The target was thymidine kinase from Rhizobium meliloti, with the sequence: MSKLYFSYATMNAGKSTLLLQAAYNYQERGMRVVMLIAAFDDRAGQGRIASRIGLESEAIPFRAEDDLHGLIERLNGDGSGEIACVFVDEAQFLGEDQVWQLARVADRLGIPVMAYGLRTDFQGKLFPGSMALLAIADELREVRTICHCGRKATMVVRLDGRGKVMREGAQVDVGGNEKYVSYCRRHWDDRMREG

The starting design was a 93-residue minibinder, with the sequence: NPVTPAAEALYEALMEIAREVVEETEEEIENNPDITDADLVMYYVELTMRLAQLQQLYEQFKDYPGYAERARRLMRRLLRAQRRIRRAQRAMQ

A model of the two together, with the target as the first chain:
């Protein structure tokens, strides 16, 4: 039975690389994939998924109002061949209804869906799409990373361009000067309190 | 020249994660009759990421033969699991 998968990570975990490598595994076998990415305020409207190691691929941007089940159903029937897998990057920005639409892609169209995204922001709060995925995805896969202390890293600290810890700010940062460092919860709390 | 506590903690944490991943993969291939191509893709790609991490550990610990050899042995186990995945994918064609 086809499943809805959610692979979640901190910002430093290389999730787009995993997505692109999984897509490549299908494509090298001649299988068709569809890649979706949030068209977040049209800056992402370029339709590209890119990784830090330079991998990239074309993707279909989506907006909160888009019917993702209808889109995939239409593409699957367009004569270009059956879709073997649907990938979603930046899945934390899905609407709750869209997460259910993707579950129906798996259940009713028989097409596996692999969603990749963040669980929490730098303040430790859930993203809306992540909350829905955590609730209903068939499989949850943590992209495991390590804090500098050797413990599992589950949290992210956002640093400004000077290396100072940011405690406030928009859940989404589009500026590009900030850096994200993964920590275990203990060291995250230490850094956020920063004497 | 002992390994520092911090370096050892990092080494052991990454080794344990890679071991857990390959053990989970082997268990699923051997014991899940309902395993799908998508499941195999997910395992293959995670093994690829852990192999890259183990390669880095091997290079970092070259001067500590016991650590280097443990990392190499685990890498060979991950590579074997990837070959099993490719065989399973071919059988599903």
């Amino acid at each position: 039975m086809s499943k809805l998968y959610f692979s979640y990570a901190t910002m430093n975990a290389g999730k787009s690389t995993l997505l692109l490598q999984a897509a490549y595994n299908y494509q090298e076998r001649g299988m068709r994939v569809v890649m979706l990415i949030a068209a977040f305020d049209d800056r992402a409207g370029q339709g590209r998924i890119a990784s830090r190691i330079g991998l990239e691929s074309e993707a279909i941007p989506f907006r909160a109002e888009d019917d993702l089940h209808g889109l995939i159903e239409r593409l699957n029937g367009d004569g270009s061949g059956e879709i073997a897998c649907v990938f979603v990057d930046e899945a934390q920005f899905l609407g709750e209804d869209q997460v259910w639409q993707l579950a129906r892609v798996a259940d009713r169209l028989g097409i596996p869906v692999m969603a990749y995204g963040l669980r929490t922001d730098f303040q430790g709060k859930l993203f809306p799409g992540s909350m829905a995925l955590l609730a209903i995805a068939d499989e949850l896969r943590e992209v495991r990373t390590i804090c500098h202390c050797g413990r599992k890293a589950t949290m992210v600290v956002r640093l400004d361009g000077r290396g100072k810890v940011m405690r406030e700010g928009a859940q989404v940062d589009v500026g590009g000067n900030e850096k994200y460092v993964s920590y275990c919860r203990r060291h995250w709390d230490d850094r956020m309190r920063e004497g | 020249n002992p390994v520092t506590p911090a370096a050892e903690a990092l080494y052991e944490a990454l080794m344990e994660i890679a071991r857990e991943v390959v053990e989970e993969t082997e268990e699923e291939i051997e014991n899940n009759p309902d395993i799908t191509d998508a499941d195999l893709v997910m395992y293959y790609v995670e093994l690829t990421m852990r192999l890259a991490q183990l390669q880095q550990l091997y290079e970092q610990f070259k001067d500590y033969p016991g650590y280097a050899e443990r990392a190499r042995r685990l890498m060979r186990r991950l590579l074997r699991a990837q070959r099993r995945i490719r065989r399973a994918q071919r059988a599903m064609q």

The site comprised a target helix bearing L18, A22, N25, Y26 and R29, strands presenting K3, Y5, M114 and R141, and a loop including R144 and I146. The binder laid its second helix across the helix and strands, its first against the loop, and its third near N25 and R29. All structures and outcomes here came from computation, and none from an assay. Each trial made replacements in the template, the best design up to that point, and was judged against it.

The first trial combined M49Y and Q89M. In the binder's second helix, M49 had touched target L18 and V143; in its third, Q89 had hydrogen-bonded to target N25 and rested on R29. Predicted affinity stayed about level, and the template was kept. Y49 lay against target G14, T17 and L18, while M89 retained only R29. Either these exchanges mattered little or they offset each other.

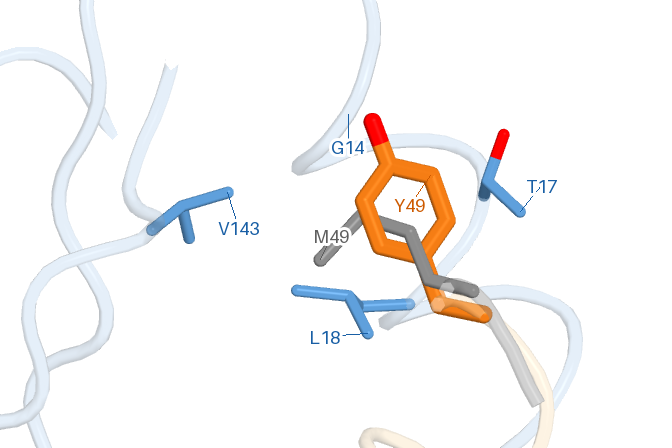
M49Y beside target G14, T17, L18 and V143, with the old side chain gray, the new one orange and target residues blue. Dashes in these pictures mark polar contacts in a single prediction; the discussion ignores those that don't recur across predictions.

The second trial, A38L, enlarged a second-helix alanine that sat against target Y5 and P112. Modelled binding resembled that of the template, which stood. The leucine reached target Y26, C85 and F87, but binder D39 lost its salt bridge to target K3. There appeared to be room for a larger nonpolar group, though no net reward.

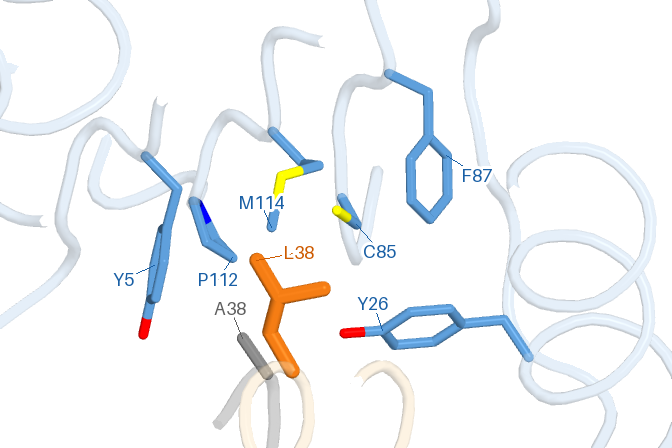
A38L among target Y5, Y26, C85, F87 and P112.

The third trial, Y44F, removed the hydroxyl from a second-helix residue that only grazed target N25. This did essentially nothing to computed binding and was not adopted. The phenylalanine remained just as peripheral, suggesting that the hydroxyl contributed little.

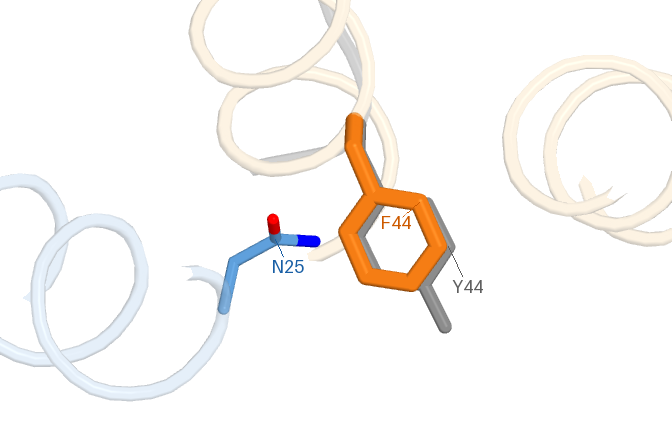
Y44F near target N25.

The fourth trial joined V21A, E46L and R50F, all around target R144. Binder V21 had brushed that arginine, E46 had formed a salt bridge with it, and R50 had hydrogen-bonded to its backbone. Predicted affinity fell sharply. L46 rested on target R141, A21 and F50 found no lasting partner, and binder E20 also lost its bridge to R144. Dismantling this polar network was the likely cause, though no single replacement could be blamed.

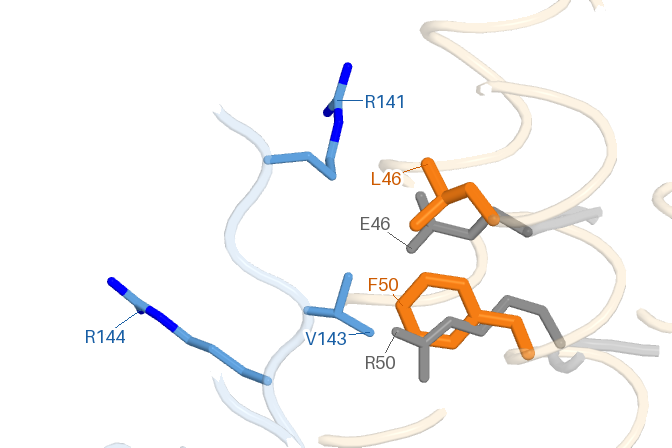
E46L and R50F beside target R141, V143 and R144.

The fifth trial, L14W, altered a first-helix leucine that touched target I146. Predicted binding surpassed that of the template, and the variant took its place. The tryptophan covered both T145 and I146 of the target, and binder E24 gained a salt bridge to target R144. The broad indole ring probably fitted the loop's surface more fully than leucine had.

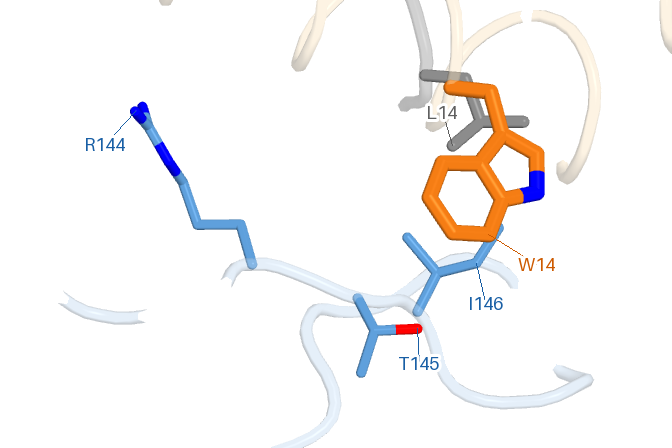
L14W against target R144, T145 and I146.

The sixth trial, V41L, lengthened a second-helix valine nestled among target A22, N25, Y26 and M114. The effect was to reduce modelled binding, so valine stayed. Leucine met the same neighbours, while binder Q89 lost its hydrogen bond to target N25. Extra volume in an already filled space may have nudged the helices out of position.

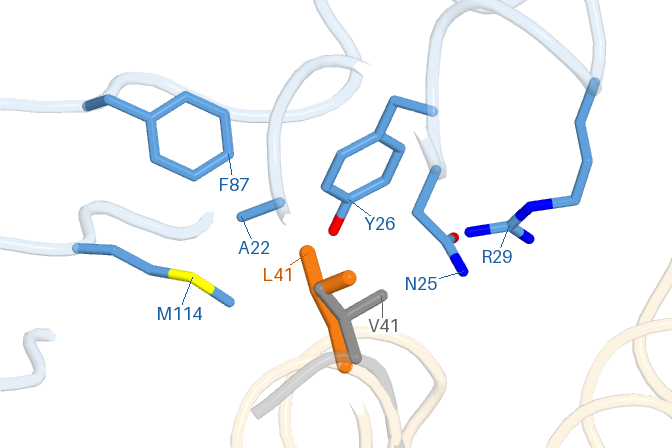
V41L among target A22, N25, Y26 and M114.

The seventh trial brought together L10A, W14L and R50F. Binder L10 had touched target I146 and H148, W14 had covered T145 and I146, and R50 had bonded to the R144 backbone. Expected affinity dropped steeply. A10 and F50 only skimmed the target, and L14 made no steady contact. The hold on the loop seemed to have loosened at several points together.

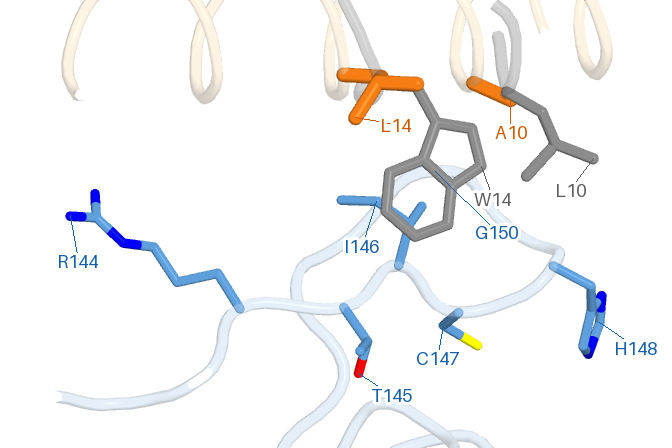
L10A and W14L along target T145, I146, H148 and G150.

The eighth trial paired A38H, at the alanine facing target Y5 and P112, with Y64D, at a binder loop residue lacking any regular target contact. Computed binding trailed that of the template. The histidine added contact with target M114 and a hydrogen bond to Y26, so the contacts did not explain the decline. Burying a polar ring may have been costly, or Y64D may have disturbed the binder itself.

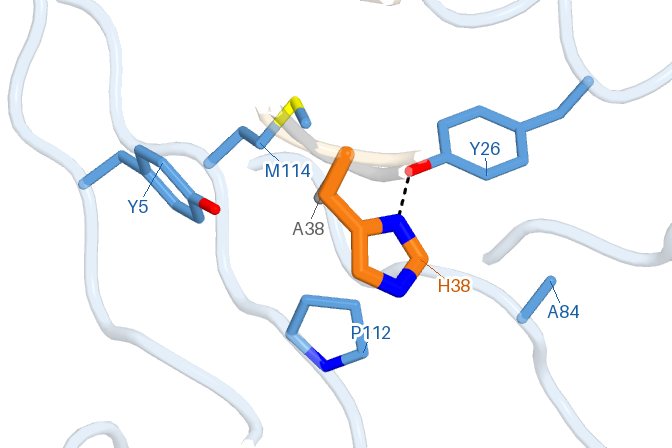
A38H among target Y5, Y26, P112 and M114.

The ninth trial made V41M and V45W. Binder V41 had occupied the space by target A22, N25, Y26 and M114, and V45, a helical turn away, had touched L18, Q21 and A22. Together the replacements lowered predicted binding. Methionine kept the old partners, whereas tryptophan reached target K15, Y116 and V143 and bonded to the L18 backbone. The added bulk plausibly kept the binder helix from settling closely.

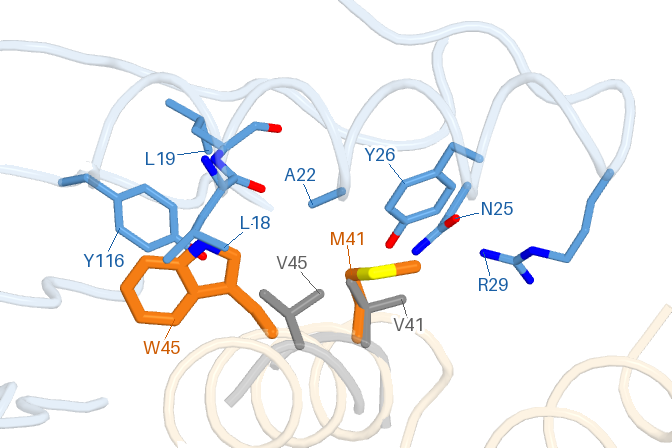
V41M and V45W beside target L18, A22, Y26 and Y116.

The tenth trial made M49Y alone, at the methionine touching target L18 and V143. Predicted affinity decreased. As before, the tyrosine met target G14, T17 and L18 and left V143. Binder L10 and A13 also slipped from target H148 and G150, respectively, hinting that this template accommodated the ring at some expense to its first helix.

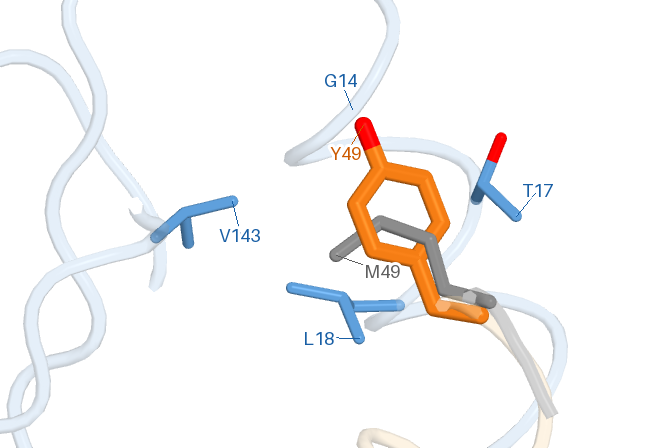
M49Y near target G14, T17, L18 and V143.

The eleventh trial, A38E, introduced a charge where alanine had met target Y5 and P112. Modelled binding fell far behind that of the template. The glutamate kept those neighbours but found no salt bridge, so it probably paid for shedding water without compensation. Binder D39 lost its bridge to target K3, although A38L had tolerated that same loss.

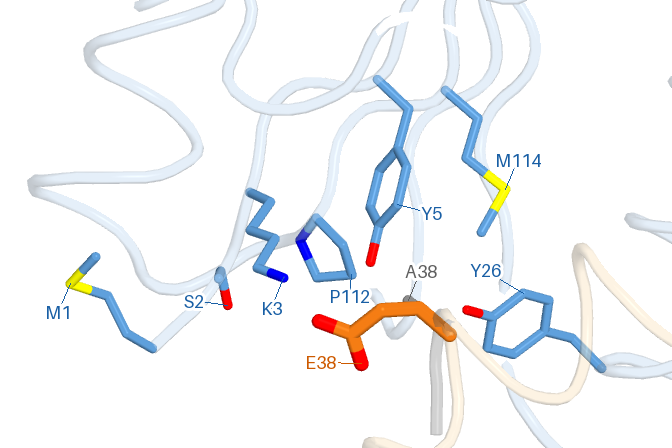
A38E among target K3, Y5, Y26 and P112.

The twelfth trial coupled V21L, at the fringe of target R144, with V41L, in the niche by target A22, N25, Y26 and M114. The pair weakened computed binding. L21 merely brushed target R141, and L41 extended its contacts to F87. Since V41L had been unfavorable alone, crowding there was again the simplest reading.

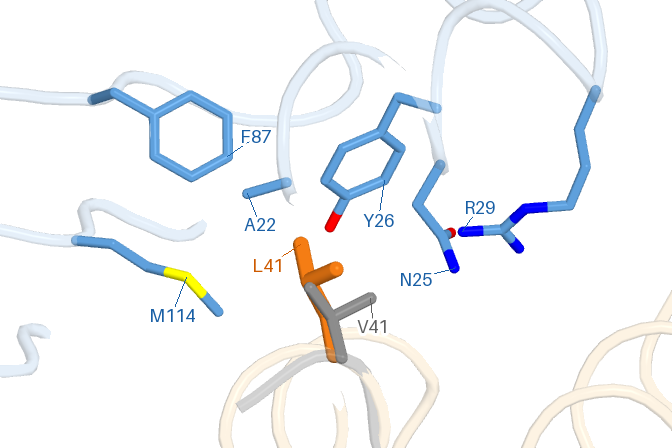
V41L beside target A22, N25, Y26, F87 and M114.

The thirteenth trial combined A13G with M49Y. Binder A13 had rested on target I146 and G150, and M49 on L18 and V143. Predicted affinity rose slightly, and both replacements joined W14 in the template. G13 made only faint contact with the loop, Y49 touched target G14 and L18, and binder E20 gained a salt bridge to target K152. Because M49Y alone had hurt the same template, glycine apparently made the difference, perhaps by letting the first helix resettle.

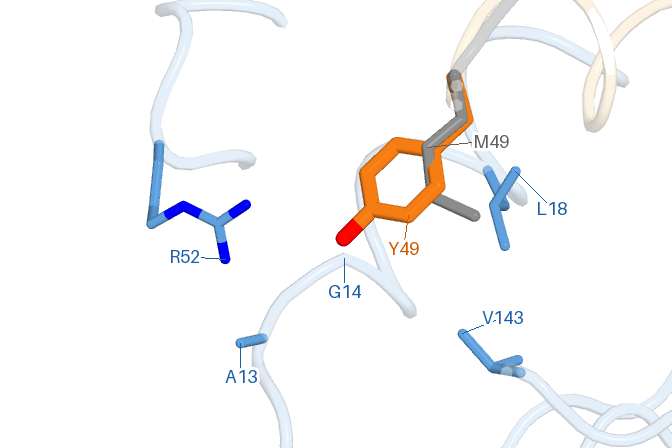
M49Y near target A13, G14, L18 and V143.

The fourteenth trial, D37F, replaced a second-helix aspartate that formed a salt bridge with target R29. Computed binding was close to that of the template, and aspartate was retained. The ring lay against target Y26, R29 and M31, while binder Q89 gained a hydrogen bond to R29. These contacts seemed a roughly even trade for the ion pair.

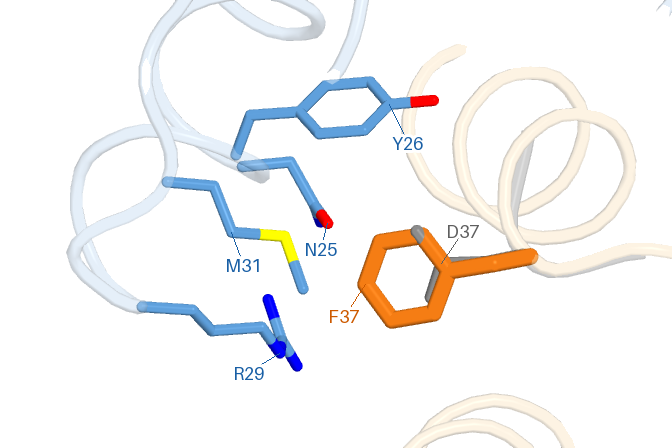
D37F against target Y26, R29 and M31.

The fifteenth trial made V45H, E46Y and Y49S along the second helix. In this template V45 touched target L18, Q21 and A22, E46 paired with R141, and Y49 met G14 and L18. The set diminished modelled binding. H45 and Y46 hydrogen-bonded to target Y116 and S7, respectively, and S49 still touched L18. The new bonds presumably did not repay the loss of nonpolar surface and charge pairing.

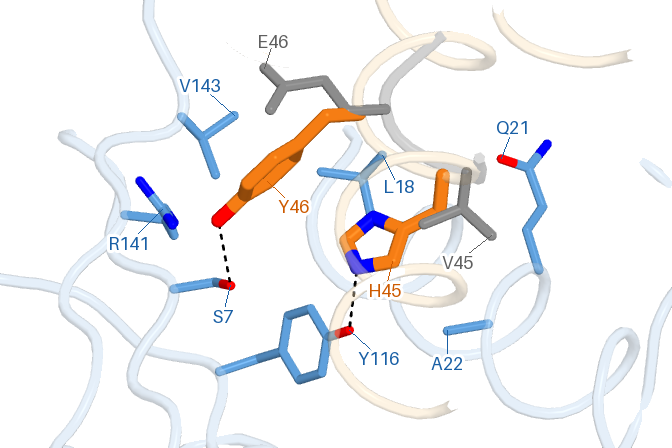
V45H and E46Y among target S7, A22, Y116 and R141.

The sixteenth trial introduced I17V, T48Q and R50Y. Binder I17 had lain along target R144, T145 and I146, T48 had grazed Q21, and R50 had bonded to the R144 backbone. Expected affinity increased slightly, and all three were carried forward. V17 touched target R144, I146 and K152, and Q48 stayed marginal. Y50 kept the backbone bond and leaned on R144 without bringing a like charge near it. That bond, unavailable to phenylalanine's side chain, may have mattered, but no variant isolated it.

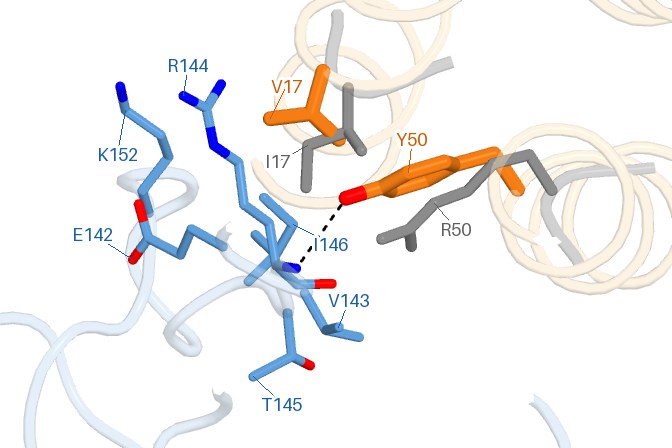
I17V and R50Y along target R144, T145, I146 and K152.

The seventeenth trial paired A38V, facing target Y5 and P112, with Q48L, at the edge of target Q21. Predicted binding fell short of the template's. V38 added target M114 and L48 settled on Q21, but binder L10, V17 and D39 lost their respective contacts with target I146, K152 and K3. The local gains may have come with a shift of the whole binder.

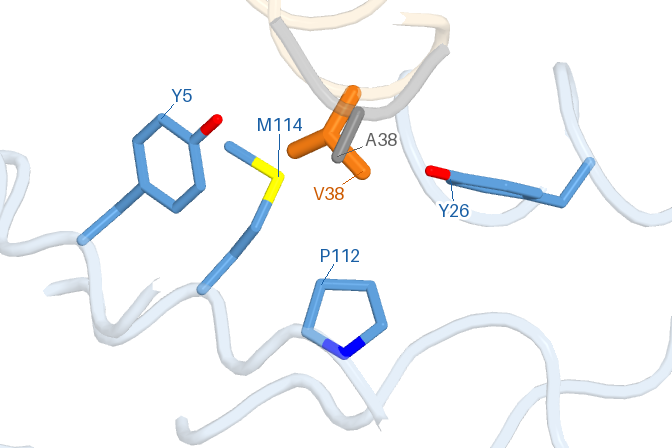
A38V among target Y5, Y26, P112 and M114.

The eighteenth trial made M42S and Q89D. Binder M42 had spanned target Y5 and R141, and Q89 had engaged N25 and R29. The result was a slight reduction in computed binding. S42 hydrogen-bonded to target R141 and D89 formed a salt bridge with R29, which perhaps recovered part of what the methionine's packing and the N25 bond had supplied.

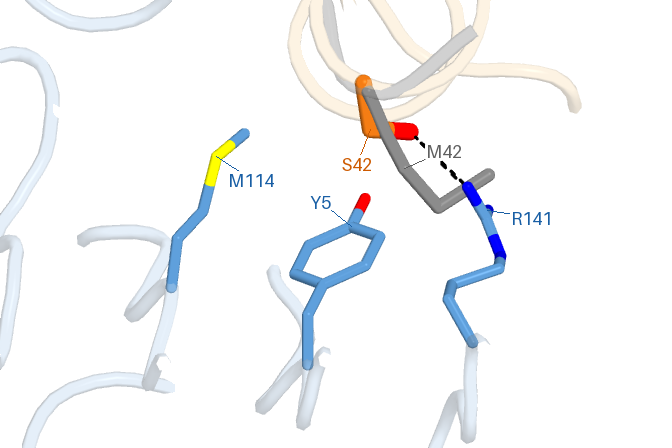
M42S beside target Y5, M114 and R141.

The nineteenth trial combined V21A, Q89M and M92L. Of the old residues, only Q89 had steady partners, target N25 and R29. Predicted affinity hardly moved, and the template was unchanged. M89 only skimmed those partners, and A21 and L92 remained unengaged, suggesting that these positions bore little of the load.

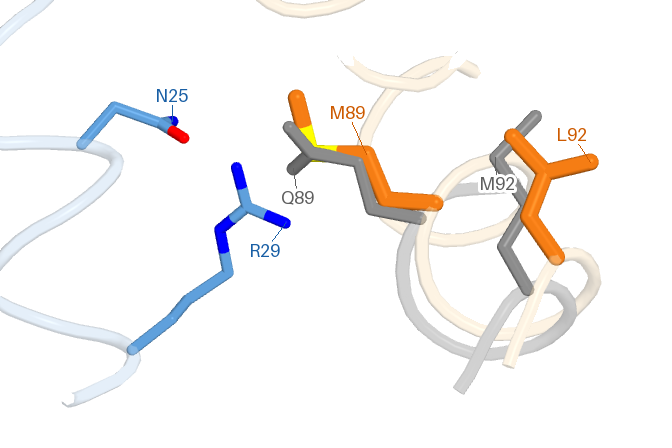
Q89M and M92L near target N25 and R29.

The best design was therefore that of the sixteenth trial, carrying A13G, L14W, I17V, T48Q, M49Y and R50Y. Its interface was modelled with confidence, and its predicted binding was far better than that of the starting design.

Its sequence was: NPVTPAAEALYEGWMEVAREVVEETEEEIENNPDITDADLVMYYVELQYYLAQLQQLYEQFKDYPGYAERARRLMRRLLRAQRRIRRAQRAMQ

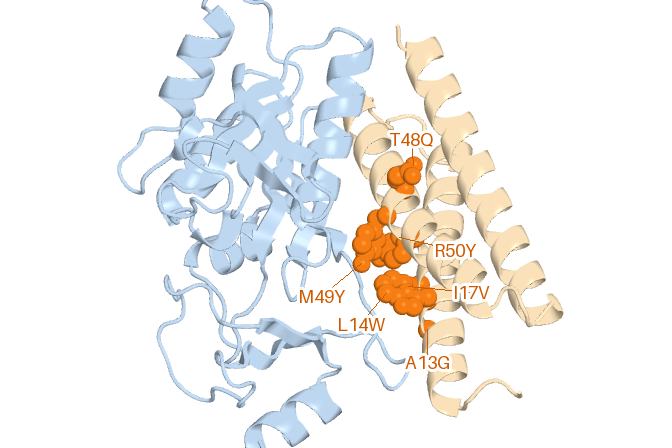
The whole final complex, with the target pale blue, the binder pale orange and side chains that differ from the start as orange spheres.

The predictions favored a binder that covered the target's loop with nonpolar side chains and met its arginines with polar ones. Binder L10, W14 and V17 gathered around target I146, with tryptophan at 14 the clearest single gain. Glutamates at binder positions 20, 24 and 46 answered target R141 and R144, while position 50 was best served by a donor to the R144 backbone, tyrosine or arginine. Both combinations with phenylalanine there fared very poorly. Tyrosine at 49 was favored only in company with glycine at 13.

Against the target's helix and strands, the predictions favored compact nonpolar residues, alanine at binder position 38 and valines at 41 and 45, with M42 lying across target Y5 and R141. Position 38 tolerated leucine, but glutamate was strongly disfavored, and histidine and valine appeared only in losing pairs. Binder positions 37, 44 and 89 were more forgiving. The changes to avoid were added bulk at 41 and probably 45, an unpaired negative charge at 38, and stripping the polar partners from target R144.